Scientist: The target is the Rcs stress response system protein RcsF from Motilimonas: MRKTTLLSTCILVSFVSGCSNYRFHSNVDKENFEQYFKPSQVKVYEKAELAELNYIPLTTVEGSVCKQLEHEAKPTFADARTQARLAAADAGANGIIFSSCIETQDEVCIEATLCYGQAIKVAQ

The starting antibody Fv, numbered sequentially along each chain, is: VH: EVKLVESGGGLVKPGGSLKLSCAASGFKIDHYAMSWIRQTPEKRLEWVATINPIIDAEYYPDSVKGRFTISKDNARNTLYLQMSSLRSGDTALYYCTRALSIMGPRLVWGQGTTVTVSS VL: DVLMTQTPLSLPVSLGDQASISCRSSQSLLFSSGNSSFEWYLQKPGQSPKLLIYKVSNRFSGVPDRFSGSGSGTDFTLKISRVEAEDLGVYYCFQYLNGQATFGSGTKLEIK

Co-folded model of the target and the binder:
Amino acid sequence: MRKTTLLSTCILVSFVSGCSNYRFHSNVDKENFEQYFKPSQVKVYEKAELAELNYIPLTTVEGSVCKQLEHEAKPTFADARTQARLAAADAGANGIIFSSCIETQDEVCIEATLCYGQAIKVAQ
Amino acid sequence: EVKLVESGGGLVKPGGSLKLSCAASGFKIDHYAMSWIRQTPEKRLEWVATINPIIDAEYYPDSVKGRFTISKDNARNTLYLQMSSLRSGDTALYYCTRALSIMGPRLVWGQGTTVTVSS
Amino acid sequence: DVLMTQTPLSLPVSLGDQASISCRSSQSLLFSSGNSSFEWYLQKPGQSPKLLIYKVSNRFSGVPDRFSGSGSGTDFTLKISRVEAEDLGVYYCFQYLNGQATFGSGTKLEIK
């Protein structure tokens, strides 16, 4: 059996017991406790890592962060990736493979970041 | 000004084919998800195809999968829907739409082009 | 597959009345990501649908403040505080998730 090393991306959400909100999220400071822990339920994988694992692709997910006003924090790709992990958790996934992140804008968002990923379910 | 103009609709016999076009202005189609949405004679709105250039993906519902193909020509800023094996249930007003990705899709719609599948 | 159920299918009103339209989804649309795609559209006779409300409760540019949207989870509501003649037409709820879209069956707002 190949040694499966957890692909730790910059997952700031630790495997804490859930009794602590020790992390600060600049764009989600007022969200409830469950929101802060949901991204940690979804591990980030690289495609090469998955060649030796049993998994089921579920759906493509996206995460985005929008800056509407000049005083708001600048959106980052890390923020958008966190939102995509939340979307993967909502889809019942325990894993994600990121594909693309872009900076963008529109009529409402003067600055925004957007990341896409493939939500997956990895056995065990 | 964002504007979408559909064309290519008409009368076609069952089993036939038709290619719809959507000329876009005011934005580049290569930067946004674009969809075809049809309105049936019963006034139901049904999604039929999406192309997302950011991730190079195309999506179709089962009802049209294998029969319809969405495509684009970036140089002409034009979206297409190639329809084949048409059935009477495909009779509808076909809208071209642009979707945004952040803060919801906030669709922009064209005026539509009518497809009638009849003997 | 997300199923969107609108009620009522027909809503007769007098001008100046308050109107309320409900939409229920077969699964929760209140996502941890905050990327709710729930929207309301109005289609007037002979026109294409026009966006009224995006992200559940945000009025689109130019939409009068007599329109308000609310809801959470699976239950969503559009309210019109005082119906005017220009408000008549068919209202559709809409959701977009992961490249796939679903519309409600429509609610026809019409004069009694």

Where does it sit?

Colleague: Heavy-chain CDR-H2 and CDR-H3 cover target strands around Tyr116, and CDR-H3 also reaches the loop bearing Asp106 and Val108. Light-chain CDR-L1 meets helical target residues Lys38, Leu86 and Asp90. These structures and all effects on binding are model predictions, untested by any assay.

Scientist: What happens with heavy-chain p.Asn52Ala and p.Leu100His plus light-chain p.Ser33Thr?

Colleague: That candidate is predicted to bind worse. Alanine cannot keep Asn52's hydrogen bond to target Tyr116, histidine only grazes target Asp106 where leucine packed, and threonine keeps target Leu86 but loses Ala87. The pose shifts, and any of these losses could contribute.

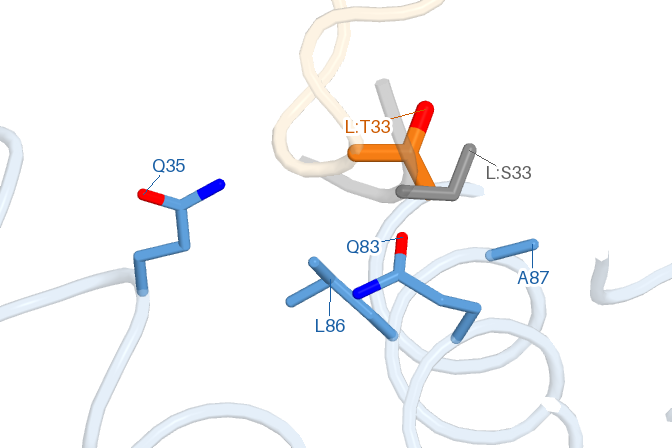
Light-chain p.Ser33Thr near target Leu86 and Ala87, with the old side chain gray, the new one orange and target residues blue. Dashes in these pictures mark polar contacts in a single prediction; a bond that most other predictions lack is treated as absent in the text.

Scientist: And heavy-chain p.Ile54Val with light-chain p.Ser32Pro and p.Ser33Gly?

Colleague: It is a poorer predicted binder, with no reliable placement. Ser32 hydrogen-bonds to target Lys38 and Asp90, also engaging Asp90 through its backbone. Proline has neither a hydroxyl nor a backbone NH, making it a plausible cause, though the other changes also trim contacting side chains.

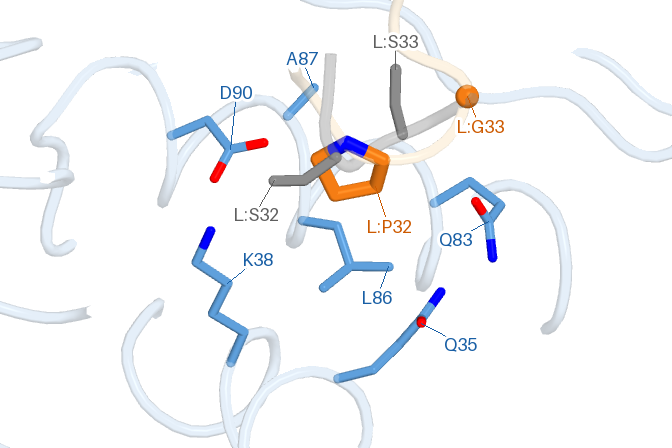
Light-chain p.Ser32Pro and p.Ser33Gly near target Lys38, Leu86 and Asp90.

Scientist: What about heavy-chain p.Ile55Leu and p.Arg98Pro with light-chain p.Tyr54Arg?

Colleague: Together they are expected to reduce affinity. The antibody sits differently, losing Ile55's packing against target Tyr116 and Tyr54's faint touch on target Val108. Arg98 has no stable contact to lose, but proline might distort the base of CDR-H3.

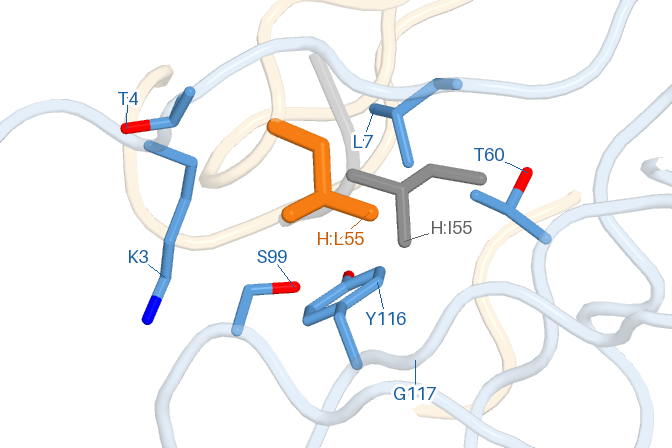
Heavy-chain p.Ile55Leu with target Thr60, Ser99 and Tyr116, the old binder overlaid on the new pose.

Scientist: Suppose we take heavy-chain p.Glu58Ile and p.Leu100Pro?

Colleague: Predicted binding is about the same, so the start remains the running best. Neither residue at 58 engages the target. Proline gives up leucine's packing on target Asp106, and heavy-chain Met103 leaves target Val108, suggesting those contacts are dispensable here.

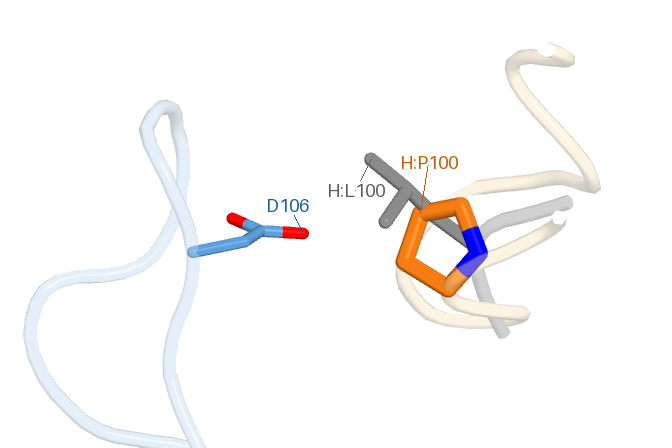
Heavy-chain p.Leu100Pro beside target Asp106.

Scientist: How do heavy-chain p.Ser101Asp and light-chain p.Asn98Leu fare?

Colleague: The candidate is far less likely to bind, by the model, and finds no dependable pose. Ser101 had packed against target Leu114 and hydrogen-bonded to Tyr116, while Asn98 rested on target Thr59. Aspartate may be unwelcome on this acidic surface, but the two effects cannot be separated.

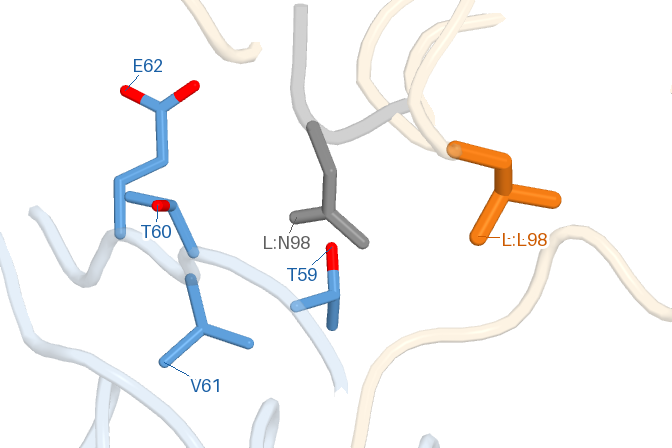
Light-chain p.Asn98Leu near target Thr59 and Glu62, the variant overlaid on the earlier pose.

Scientist: What of heavy-chain p.Pro105Arg with light-chain p.Ser33Asn?

Colleague: This pair is expected to enhance affinity and gives the new running best. Where proline made no lasting contact, arginine forms a salt bridge with target Glu62. Asparagine trades serine's packing on target Leu86 and Ala87 for a hydrogen bond to Gln83. Either polar pairing could account for the gain.

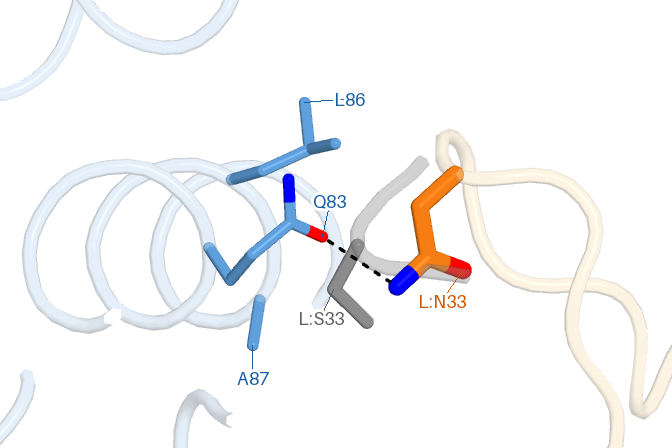
Light-chain p.Ser33Asn near target Gln83, Leu86 and Ala87.

Scientist: On that background, what do light-chain p.Tyr54Gln and p.Phe60Gln do?

Colleague: The result is predicted to bind much worse. The aromatics only brush target Val108 and Glu107, and both glutamines brush Val108. However, the pose shifts, and heavy-chain Arg106 loses its salt bridge to target Asp106 and its packing on Val108. The rings may help position CDR-H3.

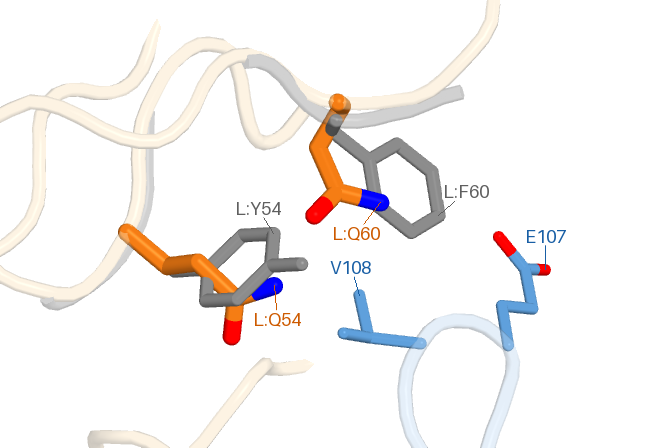
Light-chain p.Tyr54Gln and p.Phe60Gln near target Glu107 and Val108, the old binder overlaid on the new pose.

Scientist: And heavy-chain p.His31Lys with light-chain p.Phe31Arg?

Colleague: We get a better predicted binder, which becomes the running best. Direct contacts explain little: lysine skims target Ile102 and Thr104, and arginine, like phenylalanine, hardly reaches target Asp90. In the shifted pose, heavy-chain Tyr32 hydrogen-bonds to the backbone of target Gln105. Heavy-chain Ser101 swaps target Tyr116 for Glu62, which also bonds to the heavy-chain Ile102 backbone. Added positive charge may suit the acidic site.

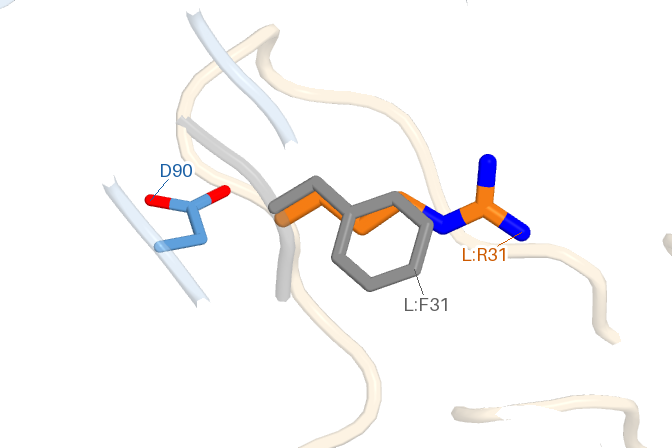
Light-chain p.Phe31Arg beside target Asp90.

Scientist: What comes of heavy-chain p.Asp30Asn, p.Ile54Val and p.Ile102His?

Colleague: Expected affinity is essentially unchanged, and the running best stays. Position 30 remains out of contact, and valine preserves packing on target Ile102 and Tyr116. Histidine keeps the backbone bond to target Glu62 but leaves Tyr116. Elsewhere, heavy-chain Arg106 loses its salt bridge while heavy-chain Lys31 gains a backbone bond to target Thr104, perhaps compensating.

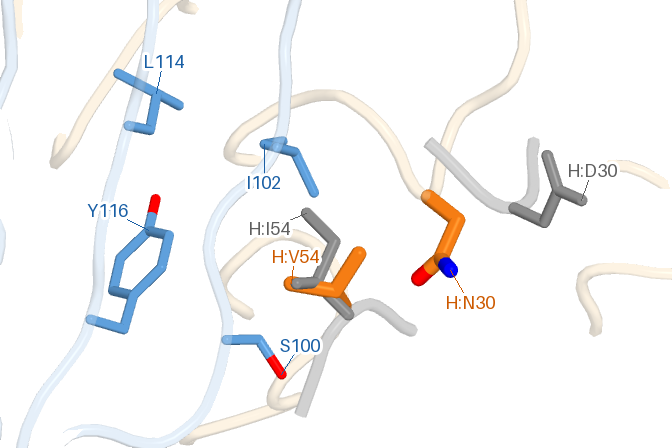
Heavy-chain p.Ile54Val and p.Asp30Asn near target Ile102 and Tyr116.

Scientist: How about heavy-chain p.Tyr32Asp and p.Arg106Lys?

Colleague: They are expected to reduce affinity sharply. Aspartate loses tyrosine's bond to the target Gln105 backbone. Lysine, though still positive, holds neither target Asp106 nor Val108, possibly for want of arginine's broad guanidinium group. The pose moves, and the hydrogen bonds from heavy-chain 101 and 102 to target Glu62 disappear too.

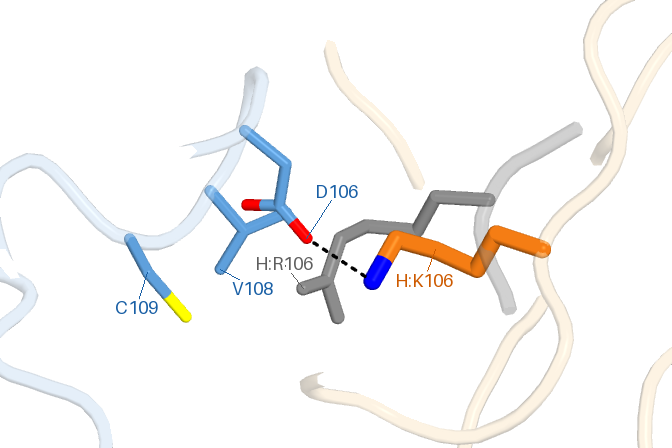
Heavy-chain p.Arg106Lys near target Asp106, Val108 and Cys109.

Scientist: And heavy-chain p.Leu100Pro with light-chain p.Ser32Thr and p.Tyr54Ile?

Colleague: That makes a much poorer predicted binder. Threonine retains serine's hydrogen bonds and adds packing, but proline leaves target Asp106 and isoleucine loses tyrosine's packing on target Val108. Again the pose shifts and those Glu62 bonds vanish. Proline was tolerated earlier, which casts suspicion on losing Tyr54, although the background differs.

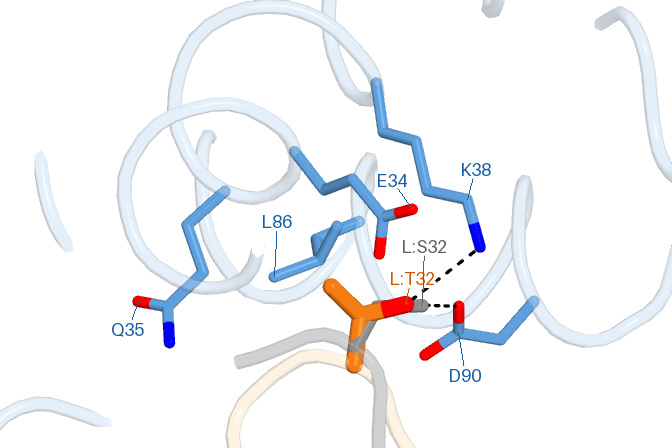
Light-chain p.Ser32Thr near target Lys38, Leu86 and Asp90.

Scientist: What do heavy-chain p.Ile54Val, p.Ile102His and p.Leu107Ile yield?

Colleague: The candidate is about as likely to bind, by the model, and is not kept. Valine and histidine both lose target Tyr116, and histidine now merely packs on target Glu62. Ile107 newly meets target Glu107, while heavy-chain Arg105 takes over target Asp106 and Val108 from heavy-chain Arg106. These exchanges may cancel out.

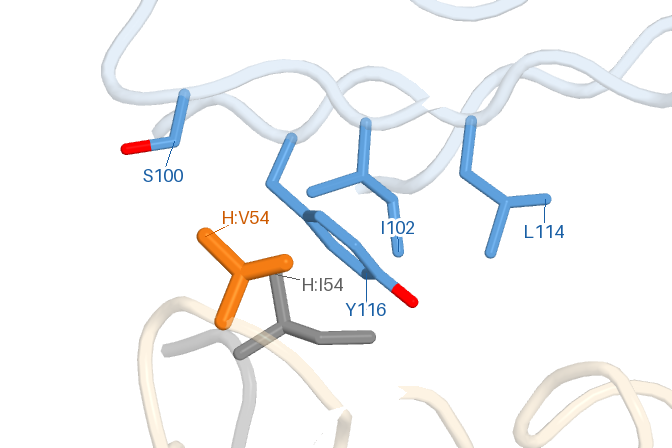
Heavy-chain p.Ile54Val near target Ile102 and Tyr116.

Scientist: What about heavy-chain p.Ala57Leu, p.Ala99Ser and p.Ile102His?

Colleague: This one is predicted to bind better and takes over as the running best. The contacts do not show why. Positions 57 and 99 have no stable target partner before or after, and histidine reproduces isoleucine's backbone bond to target Glu62 and packing on Tyr116. An indirect effect on loop shape is possible.

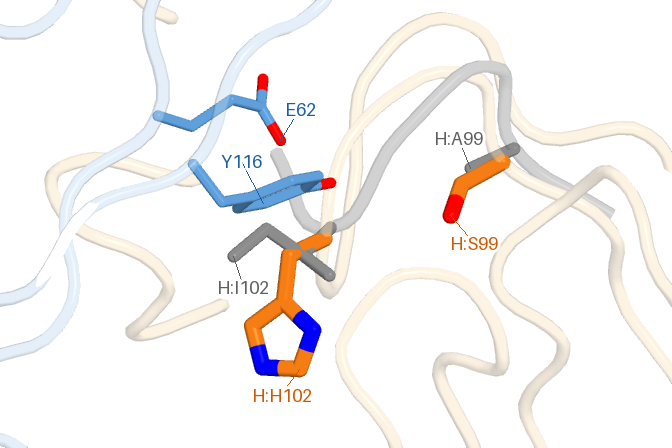
Heavy-chain p.Ile102His and p.Ala99Ser near target Glu62 and Tyr116, the old binder overlaid on the new pose.

Scientist: And heavy-chain p.Ile54Val with light-chain p.Ala101Pro?

Colleague: The combination is less likely to bind, by the model. Valine keeps target Tyr116 but loses isoleucine's packing on target Ile102 and backbone bond to Ser100. Light-chain 101 stays out of contact, yet the pose shifts, breaking the hydrogen bonds of heavy-chain Asn52 and light-chain Asn33. Valine also appears in candidates with unchanged predictions, so proline may be responsible.

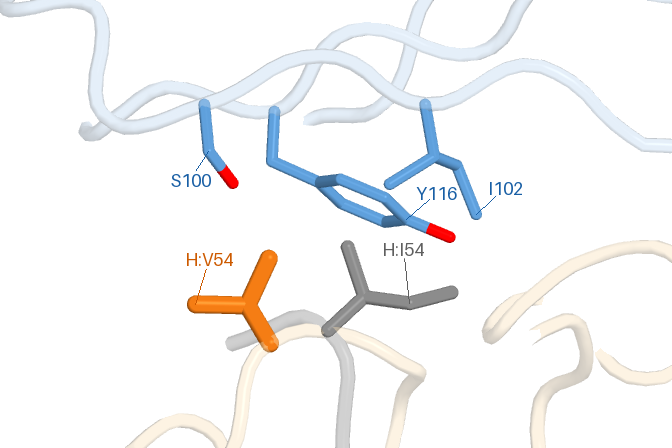
Heavy-chain p.Ile54Val near target Ser100, Ile102 and Tyr116.

Scientist: Which design is best overall?

Colleague: The one carrying heavy-chain p.His31Lys, p.Ala57Leu, p.Ala99Ser, p.Ile102His and p.Pro105Arg with light-chain p.Phe31Arg and p.Ser33Asn. It has a confidently modelled interface and is predicted to bind far better than the start: VH: EVKLVESGGGLVKPGGSLKLSCAASGFKIDKYAMSWIRQTPEKRLEWVATINPIIDLEYYPDSVKGRFTISKDNARNTLYLQMSSLRSGDTALYYCTRSLSHMGRRLVWGQGTTVTVSS VL: DVLMTQTPLSLPVSLGDQASISCRSSQSLLRSNGNSSFEWYLQKPGQSPKLLIYKVSNRFSGVPDRFSGSGSGTDFTLKISRVEAEDLGVYYCFQYLNGQATFGSGTKLEIK

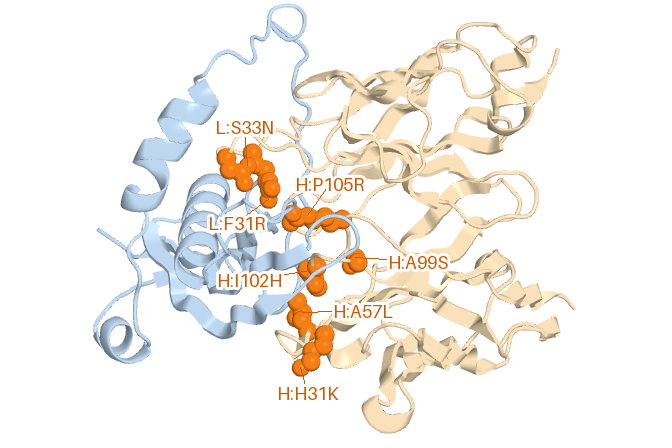
The final complex, with the target pale blue, the binder pale orange and side chains differing from the start as orange spheres.

Scientist: So what does this target want?

Colleague: The predictions favor basic and hydrogen-bonding groups facing its acidic residues. In the final heavy chain, Arg98 pairs with target Glu107 and Arg106 with Asp106. Ser101 and the His102 backbone hold target Glu62, Arg105 now bonds to Ser64, and Tyr32 reaches the Gln105 backbone. Around target Tyr116, they favor heavy-chain Asn52 for hydrogen bonding and Ile54 and Ile55 for hydrophobic packing.

In the light chain, they favor a small hydroxyl side chain at 32 for target Lys38 and Asp90, an amide at 33 for Gln83, and aromatics at 54 and 60 over Val108. They disfavor losing those rings, aspartate at heavy-chain 32 or 101, lysine at heavy-chain 106, and proline at heavy-chain 98 or light-chain 32 or 101. Every change came with others, so each individual preference remains an inference.